# Designing a minibinder against a Clostridium DUF3168 protein

The target is a DUF3168 domain-containing protein from Clostridium.

Target sequence: MQDNTEIFTILNAIASTEYQYPQSLVTASTNGQGVPADFFPVISYFDSNHNAMQYQDGKSIIEDIEYTVDVWERANPNTGELISIYSNVDKALRDNGYRRITFANLYETVTQINHYSMRYKKAFEET

Starting binder: MSEEERLKKIEKALDRALIMLDKAYKKYEKKVKKTSSEEEKEELLEDFLFIVDFHVRGFLNDIQ

Here is the predicted structure of the unmutated complex.
Amino acid sequence: MQDNTEIFTILNAIASTEYQYPQSLVTASTNGQGVPADFFPVISYFDSNHNAMQYQDGKSIIEDIEYTVDVWERANPNTGELISIYSNVDKALRDNGYRRITFANLYETVTQINHYSMRYKKAFEET
Amino acid sequence: MSEEERLKKIEKALDRALIMLDKAYKKYEKKVKKTSSEEEKEELLEDFLFIVDFHVRGFLNDIQ
């Protein structure tokens, strides 16, 4: 069974990365005062679906796993600098065999946060 | 879930949390070394504690 070590390692090399936590907590954390100026960018991921792709002797030997990956970016309120990483996230995942199946920019006007939500699939051999 | 599976899940979540907390501390440490203002150092600590709280909450969610 996939334990998601690979995707964590890839994403953690780019920016702050959280598993299964992020949409509700990031929203809660960003609605309040006191959010650090350099809290962003933040990446979240989780495995949102598992599909058997190939069977041998009636058992699955390859699974296609779908990941939901979210990136939140906001300009530093003190300096105006925006550190944008969503394209780096996409490239890092594609370079490692993750195939993007959706992309959405969910800009949040009240908080002025760019929220990029992407889904990827990758096939893994069952061990 | 077996006890063995639960312990492995907790161990994995802890390993990830420790990696992220170490990264956060190193970033905080670097910023503190660049400032001489005690007021700014206090603000940097508050920011660091915010980040720590964020990752601890993530860890707790991961082990449910």

All structures here are computed, and every gain, loss or preservation of binding is a prediction rather than a measurement.

## Helix 1 and the end of helix 2

Carrying R16G/K31E, the binder is predicted to bind far more weakly than the starting design, our reference for now. On binder helix 1, R16 hydrogen-bonds to the backbone of target D3 and rests against target F8, while K31 forms a salt bridge with target D38. The mutant has no reliable placement. Glycine removes one side chain and glutamate reverses the charge of the other, so either change could be responsible.

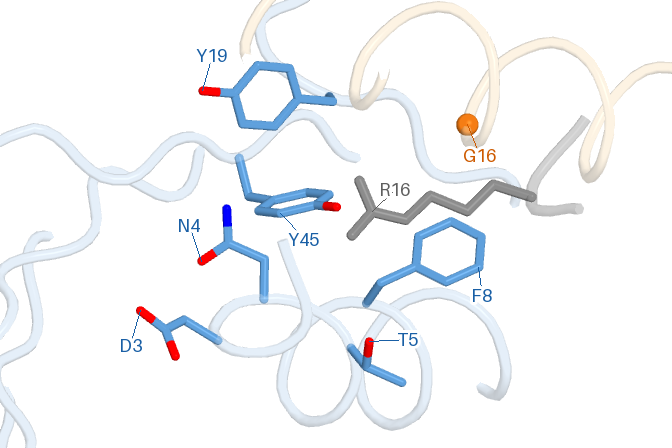
R16G near target D3, T5 and F8, with the old side chain in gray, the new one in orange and target residues in blue. These views use one predicted model apiece and draw its polar contacts as dashes; some don't hold up in repeat predictions, and the text doesn't count them.

Computationally, the M20H/H55K mutant binds unfavorably compared with the reference. Binder M20, on helix 1, lies against target F8 and E18, and H55, on helix 2, only grazes E18. The mutant's position is uncertain. Histidine may fit beside F8 less well than flexible methionine, but the two changes cannot be separated.

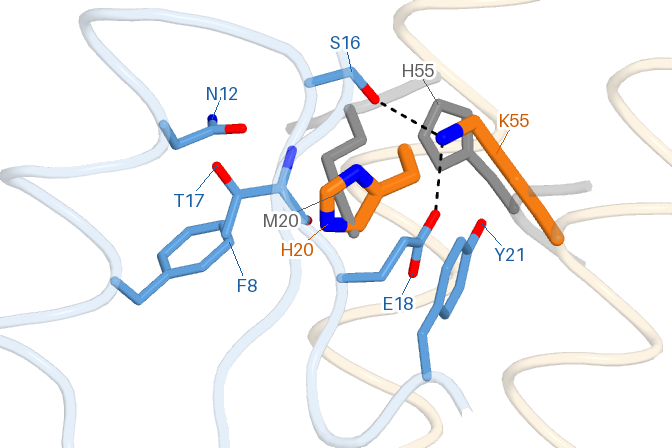
M20H/H55K near target F8, N12, E18 and Y21.

The predicted effect of D62E on binding is favorable, and this mutant becomes the reference. Near the end of binder helix 2, D62 has no lasting contact, whereas E62 reaches target Q20. Binder R57 also gains a hydrogen bond to target S29, while binder F54 leaves target L25. The charge is unchanged, so the benefit probably comes from glutamate's extra methylene and longer reach.

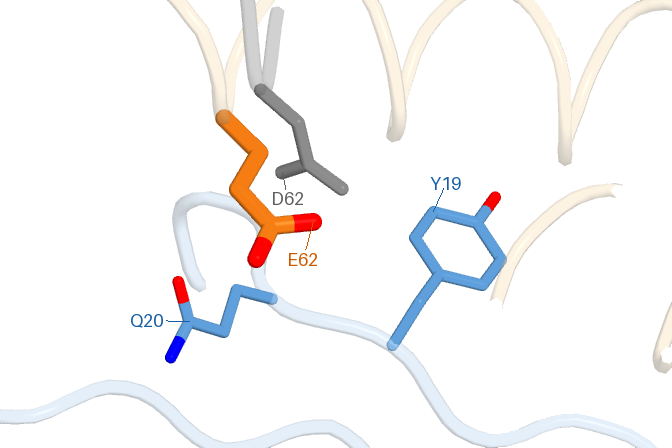
D62E beside target Y19 and Q20.

Introducing R16F is expected to lower binding. The new ring lies against target F8, E18, Y19 and Y21, but cannot make arginine's hydrogen bond to the D3 backbone. The binder shifts: its F54 regains target L25 and its H55 hydrogen-bonds to target Y21, while its R57 releases target S29. Broader packing apparently does not make up for the lost polar anchor.

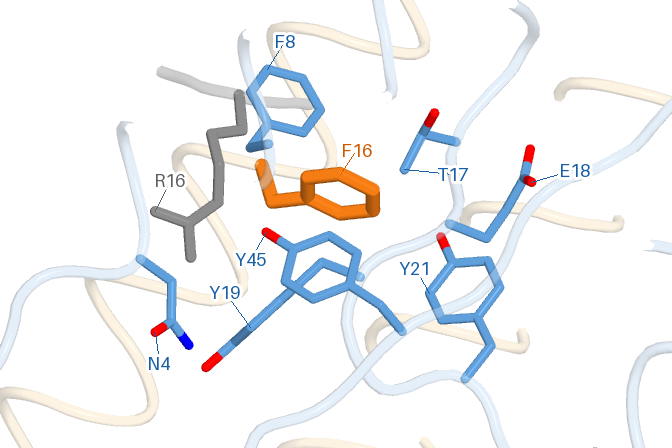
R16F among target F8, E18, Y19 and Y21.

If the binder acquires N61F/E62L, the modelled complex is less stable. At the end of helix 2, N61 and E62 lie against target P22 and Q20, respectively. In the mutant, F61 only brushes target Y19 and Q20, and L62 rests on Y19. Binder R16 and H55 gain hydrogen bonds to target Y45 and E18, but binder K23 loses its bond to target N12, and binder F54 trades target V26 and S29 for V42. This end of the helix may prefer polar residues, though neither change is tested alone.

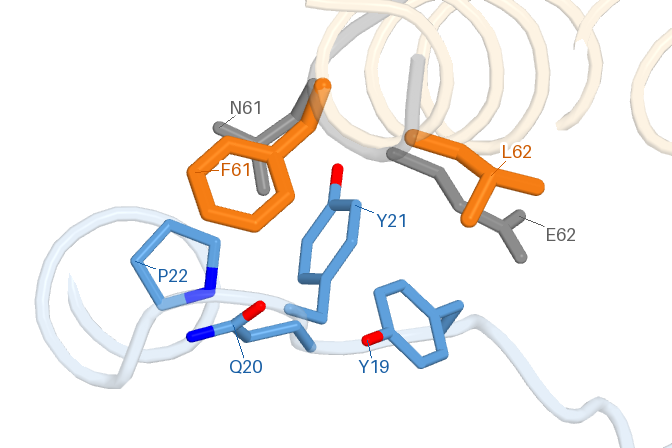
N61F/E62L beside target Y19, Q20 and P22.

The binding outlook for K12G/R57Q is likely positive, and the pair joins D62E in the reference. K12, on binder helix 1, gives up its contact with target D3, and R57, on helix 2, its hydrogen bond to target S29. Neither replacement keeps a steady contact. However, binder R16 exchanges its bond to the D3 backbone for a salt bridge with that residue, and binder E62 gains a hydrogen bond to target N4. These indirect gains may explain the result, although neither change can take individual credit.

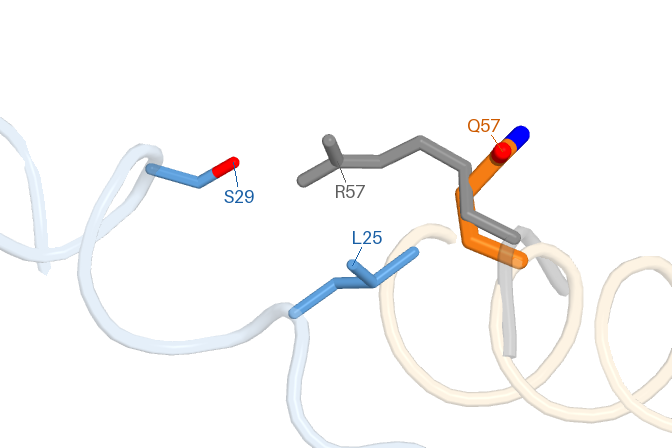
R57Q near target L25 and S29.

## Facing target F8 and the loop around Y19

Carrying G58K/F59L, the binder forms a far weaker predicted interaction than the reference. On helix 2, G58 skims target P22 and Q23, while F59 has no lasting target contact. The mutant cannot be placed with confidence. Lysine may crowd the target loop, or the loss of phenylalanine may disturb the binder's own packing.

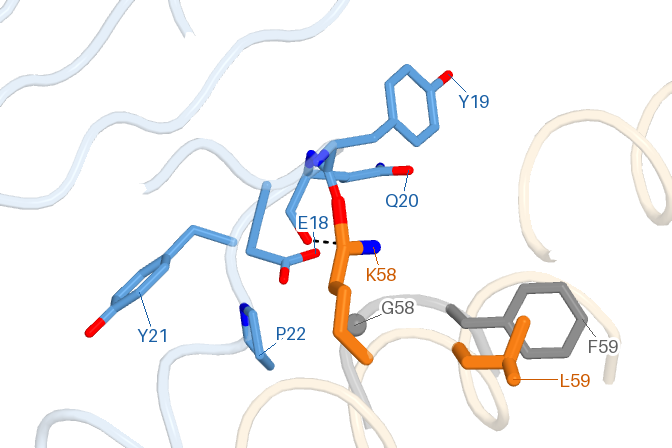
G58K/F59L beside the target loop from E18 to P22.

In the calculations, R16L/K27R also compares very unfavorably with the reference. Binder R16 now combines its salt bridge to target D3 with a hydrogen bond to T5 and packing against N4 and F8. Farther along helix 1, K27 rests on target E18. No dependable binding arrangement emerges for the mutant. Leucine's inability to make polar contacts is a plausible cause, but K27R may contribute.

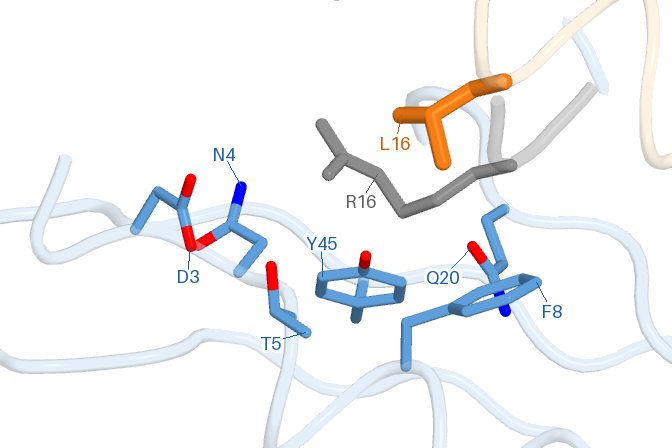
R16L near target D3, N4, T5 and F8.

For F50L/H55M, the predicted effect on binding is essentially nil, so the reference stays. On helix 2, F50 covers target V35, P36 and F39, whereas the smaller L50 reaches only V35. H55 lightly touches target Y19, Q20 and Y21, and M55 brushes only Y21. Binder M20 gains contact with target E18. The contacts do not clearly explain why the reduced hydrophobic coverage is tolerated.

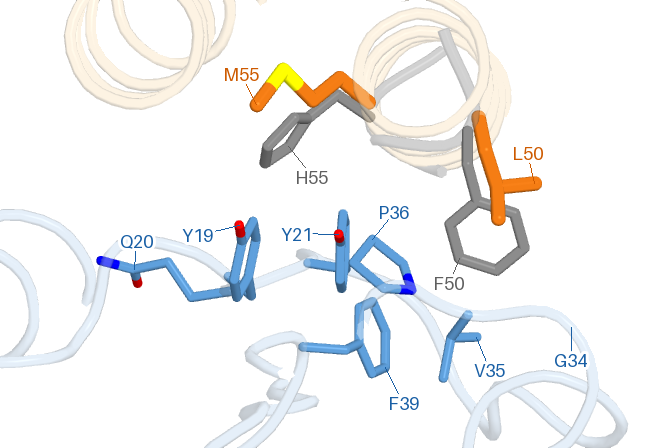
F50L/H55M with target Y21, V35, P36 and F39.

Introducing R16I is predicted to weaken binding. Isoleucine still lies against target F8, but loses the D3 salt bridge, the T5 hydrogen bond and the contact with N4. Because this is a single change, it shows the value of position 16 directly. Hydrophobic contact with F8 seems insufficient without arginine's long, charged, hydrogen-bonding side chain.

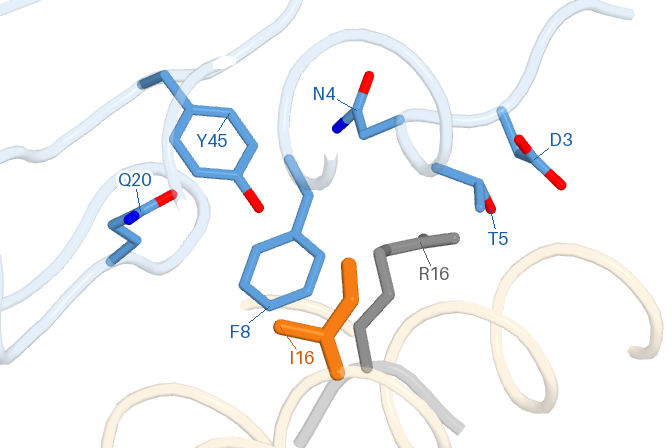
R16I near target D3, T5 and F8.

Should the binder acquire M20Q, the complex is expected to be about as stable as before, and the change is not kept. Methionine lies against target F8, Y19 and Q20. Glutamine, similar in length and flexibility, retains F8 and Y19 and adds a hydrogen bond to target N12. That bond may offset the lost packing.

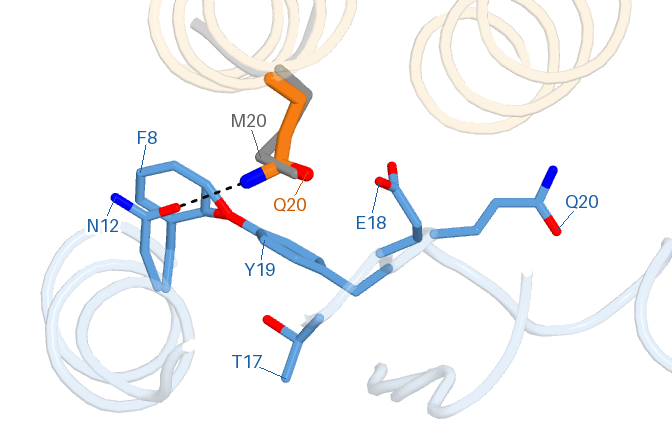
M20Q among target F8, N12, Y19 and Q20.

For R16Q/H55Y, the binding outlook is likely negative. Binder Q16 keeps target F8 and hydrogen-bonds to target Y45, but gives up D3, N4 and T5. Binder Y55 engages more closely than histidine, lying against target Y19 and Y21 and hydrogen-bonding to the Y19 backbone. Meanwhile, binder E62 loses its bond to target N4. Given the other results at position 16, losing arginine is the likelier cause, and the separate effect of tyrosine is unknown.

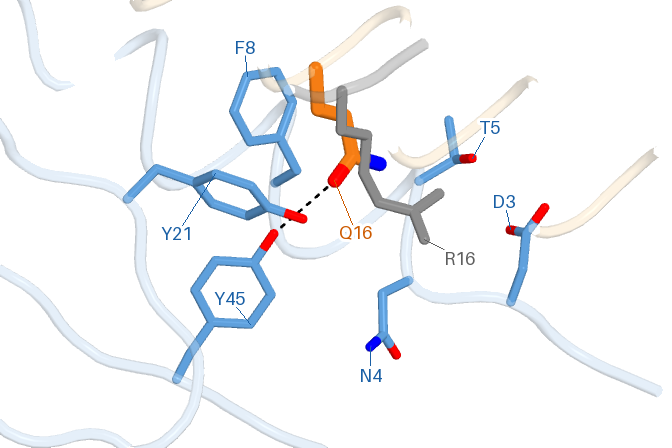
R16Q near target D3, F8 and Y45.

Carrying M20G/K27R, the binder makes a weaker modelled interaction than the reference. G20 abandons methionine's contacts with target F8, Y19 and Q20, while R27 forms salt bridges with target E18 and D38. The binder shifts, bringing its F54 onto target Y19 and its E62 onto target Y21. Its R16 loses the bridge to target D3, and its I51 leaves target P36. The new ion pairs apparently cannot offset the missing side chain and altered seating.

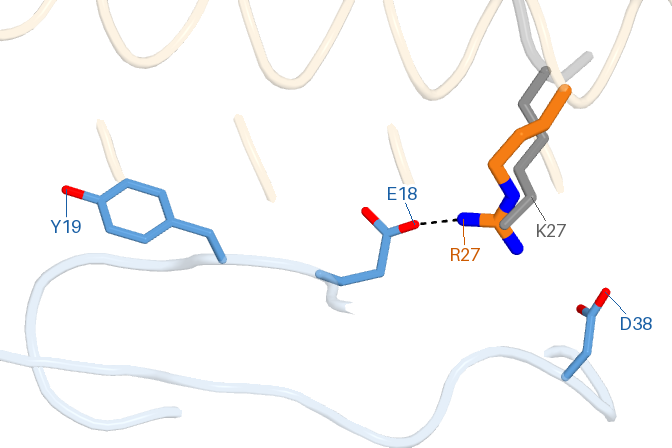
K27R with target E18, Y19 and D38.

## Along the face of helix 2

Computationally, E40K/F54G binds favorably compared with the reference, and both changes are carried forward. Position 40 has no steady target contact as either glutamate or lysine. Binder F54 lies against target Y21 and F39, whereas G54 only grazes Y21 and Q23. The local contacts do not explain the gain. Removing the ring might let the helix settle better, or the charge reversal might suit this acidic target.

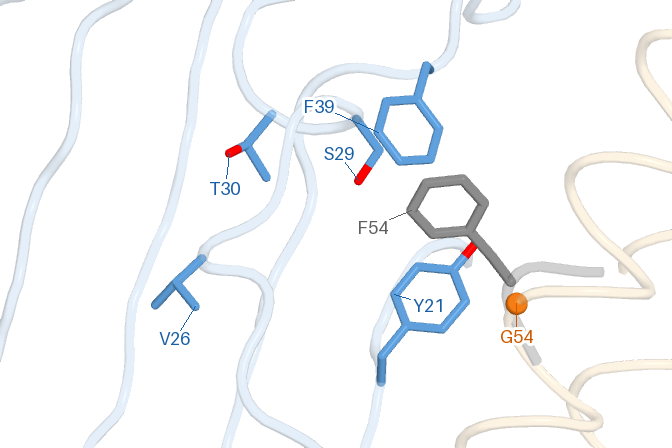
F54G near target Y21, V26 and F39.

The predicted effect of D47M is strongly unfavorable. On helix 2, D47 rests on target P36, and methionine keeps that contact while adding target F39. However, binder I51 loses F39, binder F50 loses P36, and binder K27 loses its salt bridge to target D38. The longer side chain appears to displace its neighbors from the very patch it reaches.

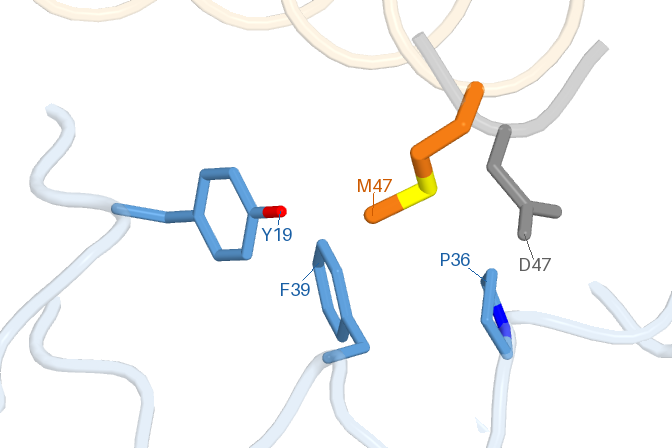
D47M beside target Y19, P36 and F39.

Introducing Q57H/E62Y is expected to lower binding sharply. On helix 2, Q57 barely meets target Q23, while E62 hydrogen-bonds to target N4 and rests on P22. The binder moves, and neither new residue makes a lasting contact. Loss of the glutamate's interactions is a reasonable explanation, though histidine's part is unresolved.

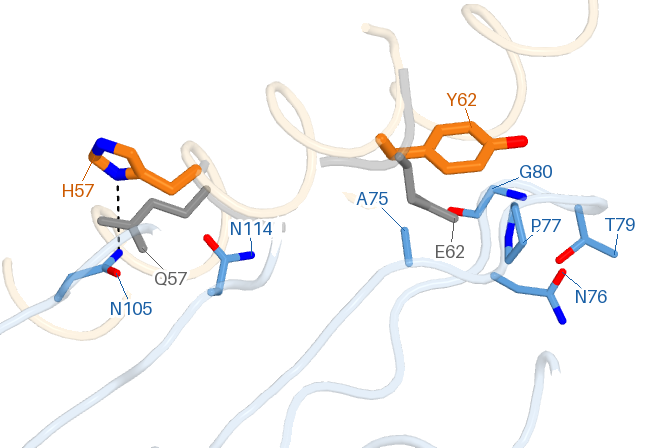
Q57H/E62Y, with the old binder laid onto the new pose, near target N76, P77, N105 and N114.

## What the target asks of a binder

The best design carries K12G/E40K/F54G/R57Q/D62E. Its interface is modelled with confidence, and its predicted binding is far better than that of the starting binder.

Final binder: MSEEERLKKIEGALDRALIMLDKAYKKYEKKVKKTSSEEKKEELLEDFLFIVDGHVQGFLNEIQ

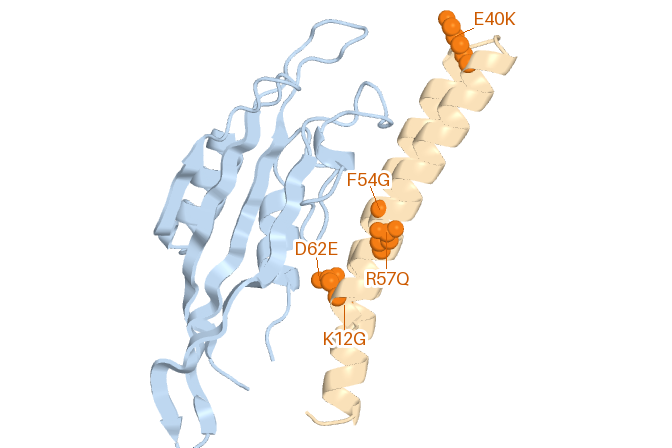
The whole final complex, with the target in pale blue, the binder in pale orange and side chains that differ from the start as orange spheres.

The predictions most clearly favor arginine at binder position 16, where it pairs with target D3, hydrogen-bonds to T5 and lies against F8. Every mutant lacking it fares worse. Binder I19 and M20 also cover target F8, and glutamine serves about as well as methionine at 20. Farther along helix 1, the favored design uses lysines: K23 hydrogen-bonds to target N12, K27 pairs with E18 and D38, and K31 pairs with D38.

On helix 2, the predictions favor hydrophobic residues at 50 and 51 over the target patch of V35, P36 and F39, with the short D47 beside them. Binder H55 and N61 meet target Y21 and Q23. At 62, glutamate is preferred to aspartate, and in the final model it reaches target N4 and P22. Positions 12, 54 and 57 need no close contact of their own.

The predictions argue against replacing R16 or putting methionine at 47. Paired changes also suggest caution with glycine at 20, an acid at 31, a large residue at 58, and hydrophobic or aromatic residues at 61 and 62. Added contact with this target is not favored when it comes at the cost of the polar anchors and packing already in place.